The target is a DUF433 domain-containing protein.

Target sequence: MNYRDIITIEPEKRGGKPCVRGLRITVYEVLEYLASDMTEAEILDDFPDLTREDLKACIAYAADRERRFMATPLSA

Starting minibinder: SVEAAEAFAERVVADMRLYVAYREFPIEEIERRIEKQERYAREYEAAGDLRSIRARAVVRLLREILAEKRAQQ

Computed backbone of the complex, before any changes:
């Protein structure tokens, strides 16, 4: 999954957290919904600008970041 | 548990408030979403499903937003 066209990071948006395209929905929020008892259909109903591909992009972003984080600690 | 469901509902409502404000949904869209969420809430309640807590919290938020938009017309 190539999330780079979907996930954006803008310093002025949501504190610089990664968001889905130009939306004010963060990757973190989407991941929390996916980890909850919400179904994919419920998530897409609640946030109609989201698509199934957007959800997959959030997962791919998190997986890639976790892989890089385990291999090389982030600065801080 | 009811407490966990309430805490999660609060987080979803907080996220949705930012999303709806940014998206600037028209009144008709907000009305349609209220009707849908009320239906979900009733179905979840009939099934004893705690997702009703989130659905009711969403309805409350959307009604607040709807009233605010109508007052600004």
């Amino acid at each position: 999954m190539n999330y780079r066209d979907i996930i954006t990071i803008e310093p002025e948006k949501r504190g610089g957290k990664p968001c889905v395209r130009g939306l004010r929905i963060t990757v973190y929020e989407v991941l929390e919904y996916l980890a909850s008892d919400m179904t994919e259909a419920e998530i897409l109903d609640d946030f109609p600008d989201l698509t199934r591909e957007d959800l997959k992009a959030c997962i791919a972003y998190a997986a890639d970041r976790e892989r890089r984080f385990m291999a090389t600690p982030l600065s801080a | 548990s009811v407490e966990a469901a309430e805490a999660f509902a609060e987080r979803v409502v907080a996220d949705m408030r930012l999303y709806v404000a940014y998206r600037e949904f028209p009144i008709e869209e907000i009305e349609r979403r209220i009707e849908k969420q009320e239906r979900y809430a009733r179905e979840y309640e009939a099934a004893g499903d705690l997702r009703s807590i989130r659905a009711r919290a969403v309805v409350r938020l959307l009604r607040e937003i709807l009233a605010e938009k109508r007052a600004q017309q």

Every structure and every change in binding below is a computed prediction, not a measurement.

## Round 1: V20P

Should the binder carry V20P, its predicted affinity rises sharply. Neither valine nor proline at this loop position keeps a contact with the target, but the neighbouring Tyr19 trades target Pro48 and Asp49 for Arg14 and Arg24. Proline restricts the backbone, so the gain may come from reshaping the loop. This variant becomes the incumbent.

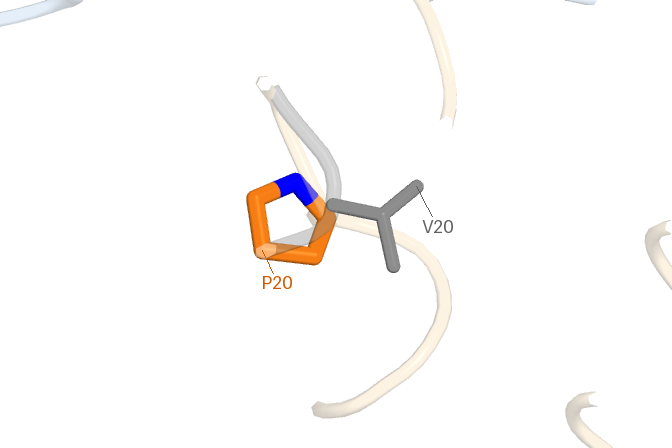
V20P, with the old side chain in gray and the new in orange; target residues, otherwise blue, are too distant to be drawn. Dashes in these pictures mark polar contacts in a single prediction; some don't hold up in repeat predictions, and the text doesn't count them.

## Round 2: M16Y

For binding to the target, M16Y is predicted to be harmful. Binder Met16, in helix 1, rests against target Asp46 and Phe47. Tyrosine keeps both contacts and adds a hydrogen bond to Asp46, but binder Val12 loses Phe47 and Tyr19 loses its hydrogen bonds to target Arg14 and Arg24. The rigid ring may unsettle its neighbours. Met16 stays.

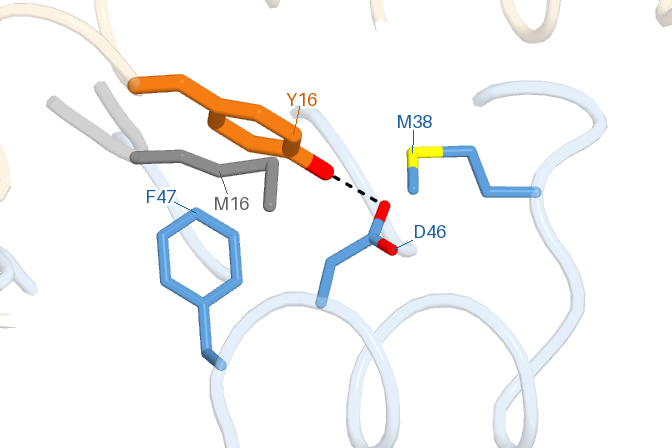
M16Y with target Met38, Asp46 and Phe47.

## Round 3: M16K

Modelled binding with M16K worsens greatly. The variant cannot be placed reliably on the target, so there are no new contacts to interpret. One plausible cost is burying a charge where methionine lies against target Phe47.

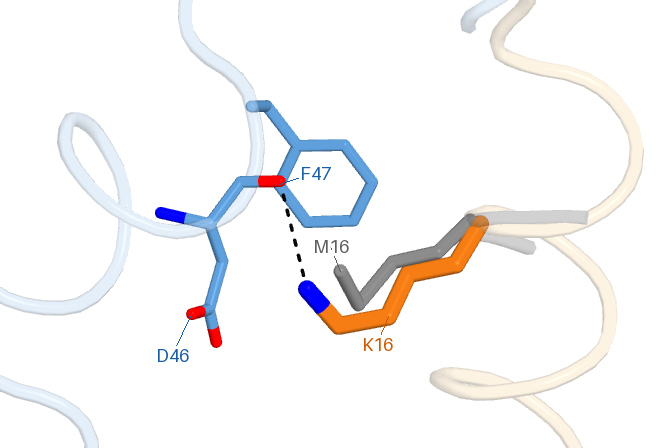
M16K beside target Asp46 and Phe47.

## Round 4: A55R

With A55R, the binder's affinity is expected to rise. Alanine at this helix 3 position has no lasting target contact, whereas arginine forms salt bridges with target Glu42 and Asp46. Binder Arg51 and Arg54 give up their respective bridges to those residues, yet a long, positive side chain appears to suit this acidic patch overall. A55R joins V20P in the incumbent.

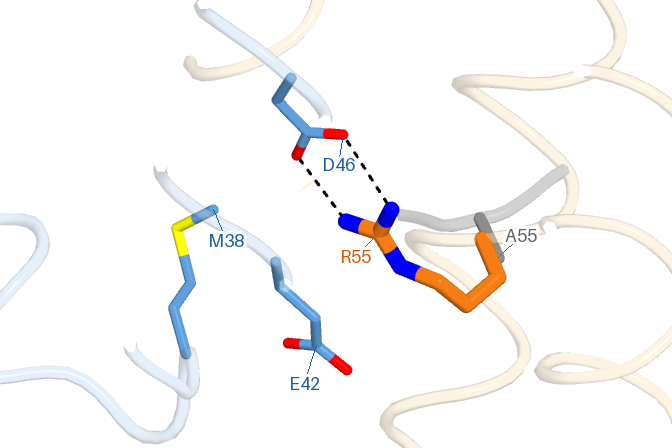
A55R with target Met38, Glu42 and Asp46.

## Round 5: F8E

For predicted binding, F8E is essentially inconsequential. Binder Phe8, in helix 1, lies against target Ser36 and Met38, while glutamate only grazes Ser36. Binder Arg54 loses salt bridges, but Val12 and Tyr40 gain packing, which may compensate. The incumbent keeps Phe8.

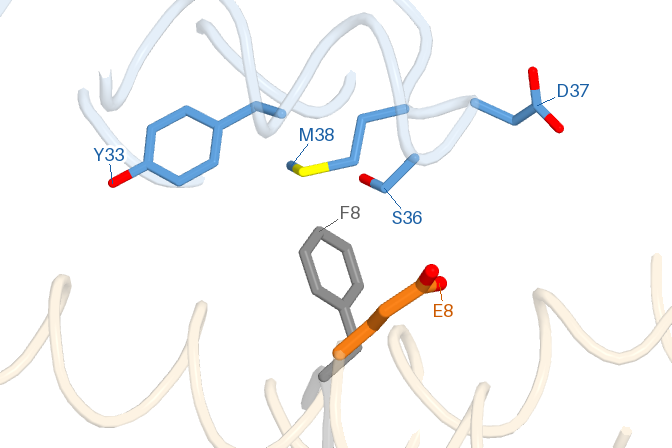
F8E near target Tyr33, Ser36, Asp37 and Met38.

## Round 6: Y19G

Computed binding with Y19G improves. In the binder's loop, Tyr19 hydrogen-bonds to target Arg14 and Glu29 and sits against Arg24, Ile25 and Phe47. Glycine gives all this up and merely brushes target Asp49. However, binder Leu18 now settles onto target Arg24 and Ile25, and Pro20 onto target Asp49. Removing the ring, or freeing the backbone, may let the whole loop seat better. The incumbent now carries Y19G/V20P/A55R.

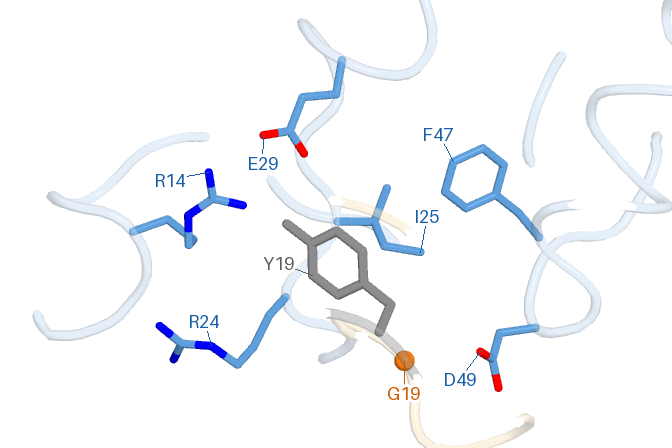
Y19G with target Arg14, Arg24, Ile25, Glu29, Phe47 and Asp49.

## Round 7: F25Y

Should the binder carry F25Y, its predicted affinity falls. Either ring at this loop position meets target Pro48, but with tyrosine, binder Leu18 and Pro20 lose the packing they just gained. The added hydroxyl may shift the loop. Phe25 stays.

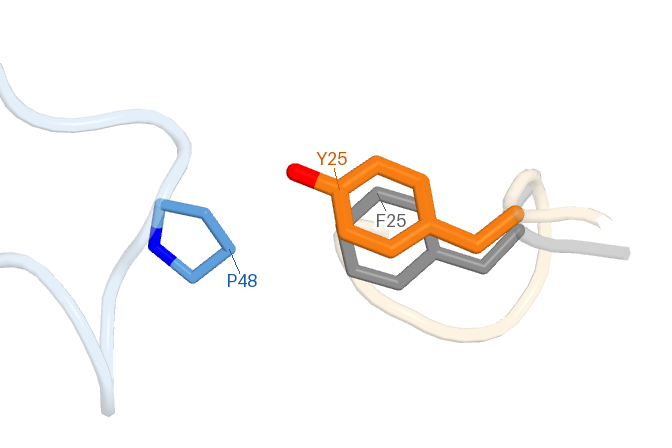
F25Y beside target Pro48.

## Round 8: L18E

For binding, L18E is computed to make little difference. This binder loop residue exchanges packing against target Arg24 and Ile25 for a salt bridge with Arg24, and binder Pro20 picks up target Leu23. Although binder Asp15 and Tyr22 lose some packing, the trade appears about even. The incumbent is unchanged.

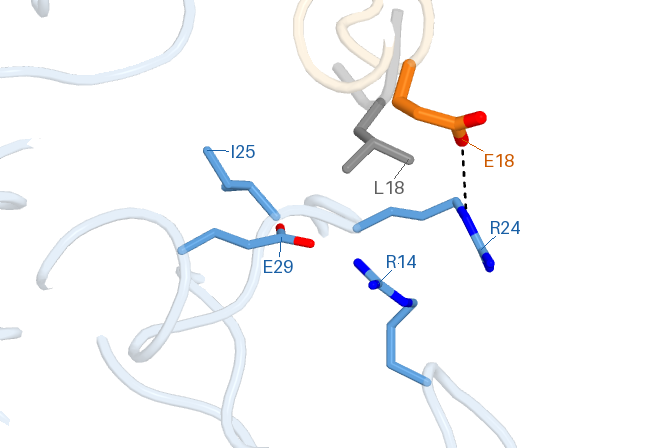
L18E with target Arg14, Arg24, Ile25 and Glu29.

## Round 9: L18D

Predicted binding with L18D holds. The shorter aspartate hardly reaches target Arg24, and the surrounding contacts shift as they do with glutamate. It has neither leucine's packing nor glutamate's salt bridge, which suggests that neither is essential. Leu18 is retained.

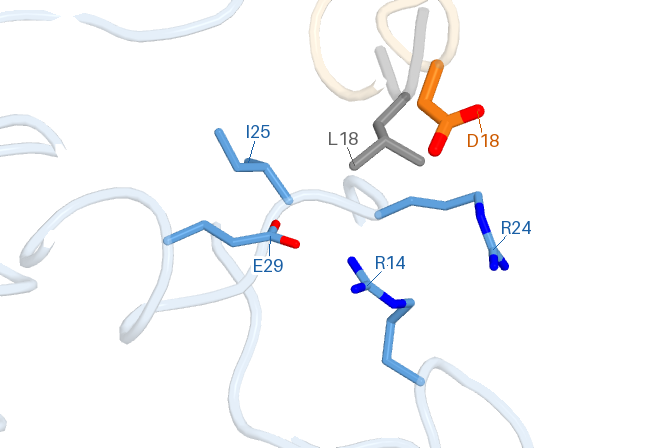
L18D with target Arg14, Arg24, Ile25 and Glu29.

## Round 10: V58W

With V58W, affinity is expected to fall steeply. Binder Val58, in helix 3, only skims target Asp46. Tryptophan reaches both Asp46 and Phe47, while binder Met16 loses those same partners and Tyr22 loses its hydrogen bond to the target's Asp45 backbone. The bulky ring seems to displace a better arrangement. Val58 stays.

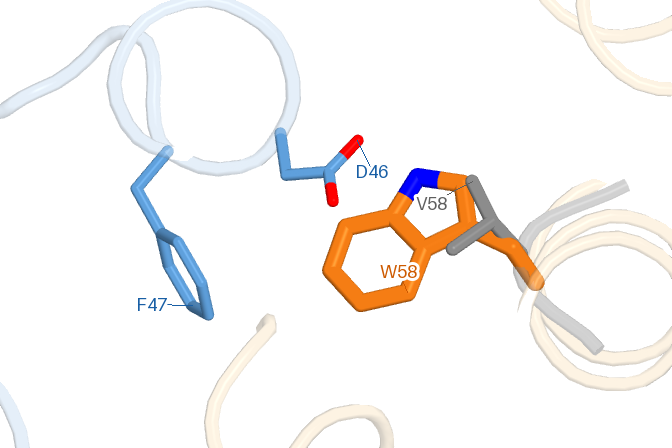
V58W beside target Asp46 and Phe47.

## Round 11: F8Q

For modelled binding, F8Q is roughly neutral. In this incumbent, binder Phe8 contacts target Tyr33, Ser36 and Met38, whereas glutamine makes only a glancing contact with Asp37. Together with F8E, this suggests that the ring contributes little. The substitution is not carried forward.

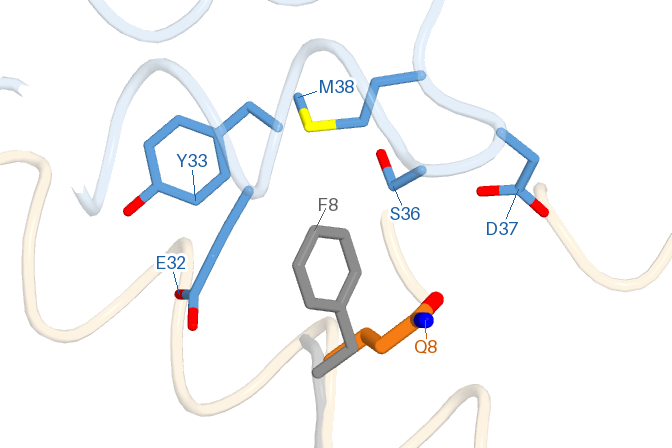
F8Q near target Glu32, Tyr33, Ser36, Asp37 and Met38.

## Round 12: V12L

Binding with V12L is predicted to hold. Both side chains reach from helix 1 to the hydrophobic patch of target Tyr33, Met38 and Phe47. Binder Arg51 and Arg54 lose contacts with target Asp37 and Met38, respectively, at no apparent net cost. The patch seems to tolerate the extra carbon without rewarding it, and Val12 stays.

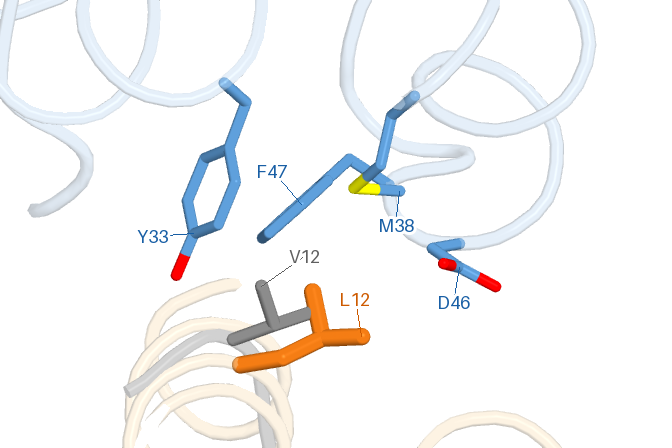
V12L with target Tyr33, Met38, Asp46 and Phe47.

## Round 13: R51H

Should the binder carry R51H, its computed affinity holds steady. Arg51, in helix 3, leans on target Asp37 and hydrogen-bonds to its backbone. Histidine also touches and hydrogen-bonds to Asp37, which may explain the tolerance, even though binder Tyr44 and Arg54 lose contacts. The incumbent keeps Arg51.

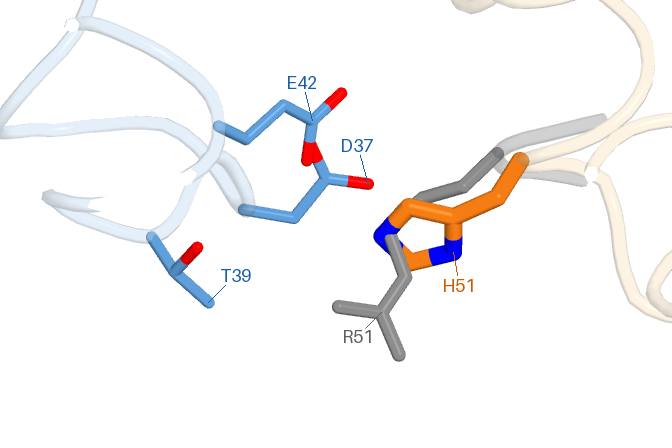
R51H near target Asp37, Thr39 and Glu42.

## Round 14: R55P

For binding to the target, R55P is predicted to be very harmful. The salt bridge from binder Arg55 to target Asp46 disappears, and proline offers no stable contact in return. Binder Arg54 takes up a bridge to Asp46, but Val12 and Leu18 lose packing. Proline lacks a backbone amide hydrogen and probably distorts helix 3 as well. Arg55 stays.

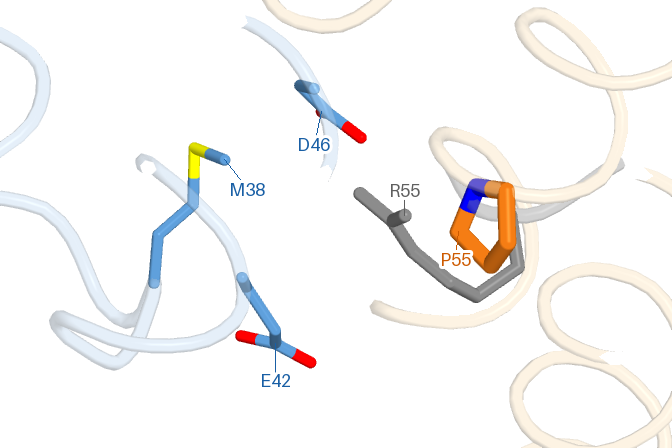
R55P with target Met38, Glu42 and Asp46.

## Round 15: M16H

Modelled binding with M16H worsens severely. Where methionine fits against target Asp46 and Phe47, histidine scarcely meets Phe47, and binder Val12 loses target Met38. With tyrosine and lysine also unfavorable, the site appears to prefer a side chain that is both flexible and nonpolar. Met16 is retained.

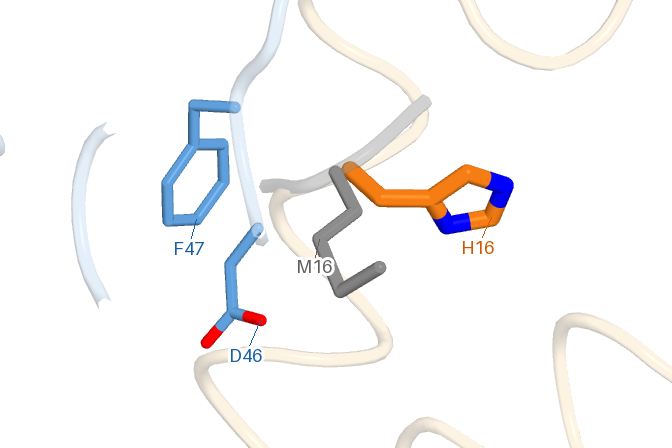
M16H beside target Asp46 and Phe47.

## Round 16: Y22D

With Y22D, the binder's affinity is expected to fall. From the loop, Tyr22 hydrogen-bonds to the backbone of target Asp45 and Asp46 and lies against Asp46 and Pro48. Aspartate keeps only faint contact, and binder Leu18 and Pro20 lose their packing too. It is probably too short, and it brings negative charge to an acidic surface. Tyr22 stays.

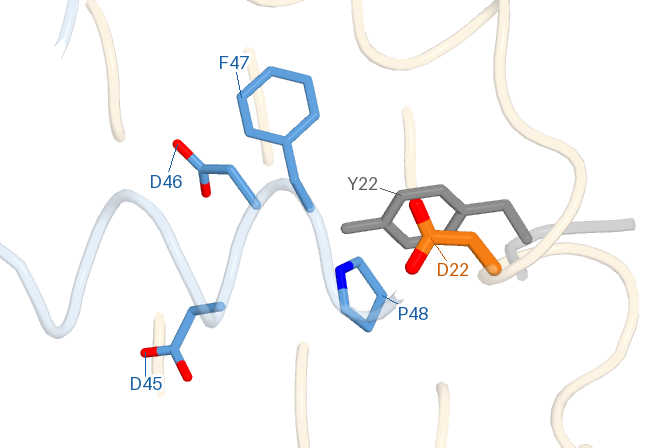
Y22D with target Asp45, Asp46, Phe47 and Pro48.

## Round 17: R55Y

For predicted binding, R55Y is detrimental. Tyrosine replaces the salt bridge to target Asp46 with a hydrogen bond to Glu42, while binder Tyr44 loses its own bond to Glu42. A neutral hydrogen bond seems a poor exchange for the charge pair, and the incumbent stands.

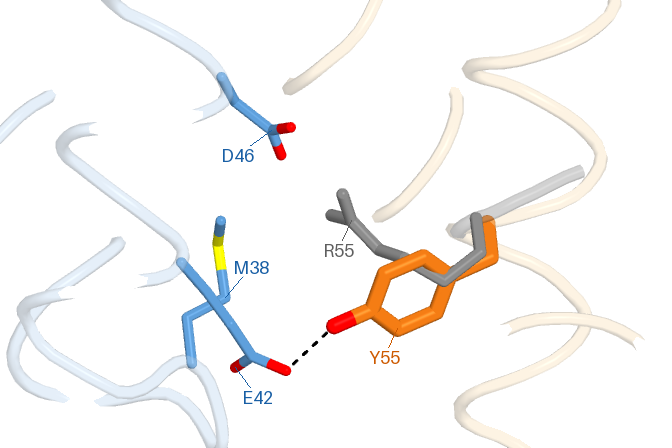
R55Y near target Met38, Glu42 and Asp46.

## Round 18: R55H

Computed binding with R55H worsens. Histidine loses the bridge to target Asp46 and only grazes Glu42, while binder Val12 and Arg51 also lose contacts. Shorter and mostly uncharged, it probably cannot engage the acidic patch as arginine does. Arg55 stays.

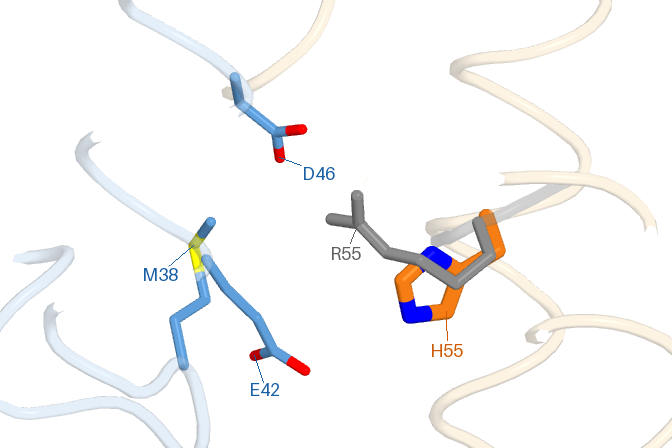
R55H with target Met38, Glu42 and Asp46.

## The final design

The best design carries Y19G/V20P/A55R. It is predicted to bind far better than the start, and its interface is modelled with confidence.

Final sequence: SVEAAEAFAERVVADMRLGPAYREFPIEEIERRIEKQERYAREYEAAGDLRSIRRRAVVRLLREILAEKRAQQ

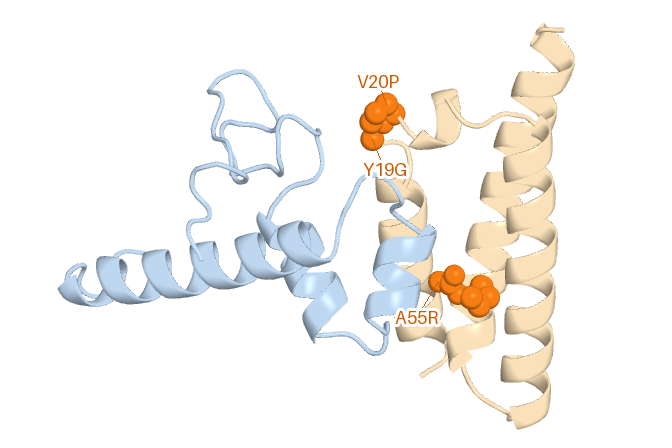
The final complex, with the target in pale blue, the binder in pale orange and the side chains that differ from the start as orange spheres.

## What this target wants

The predictions favor nonpolar side chains from helix 1 against target Tyr33, Met38 and Phe47. Binder position 12 accepts valine or leucine, while position 16, against Asp46 and Phe47, prefers methionine to every alternative tried.

Opposite the target's acidic Asp37, Glu42, Asp45 and Asp46, they favor long, positive side chains. The evidence is clearest for binder Arg55. Lys36 and Arg54 also form salt bridges there, though neither is varied.

In the binder's loop, the preference is for Gly19 and Pro20, apparently for the shape they allow, with Tyr22 bonding to the target backbone and Phe25 against target Pro48. Binder positions 8, 18 and 51 tolerate the substitutions tried.

The predictions argue against lysine, histidine or tyrosine at 16, aspartate at 22, tyrosine at 25, tryptophan at 58, and replacing Arg55, especially with proline. They favor side chains that leave their neighbours well seated, even when a larger one would touch more of the target.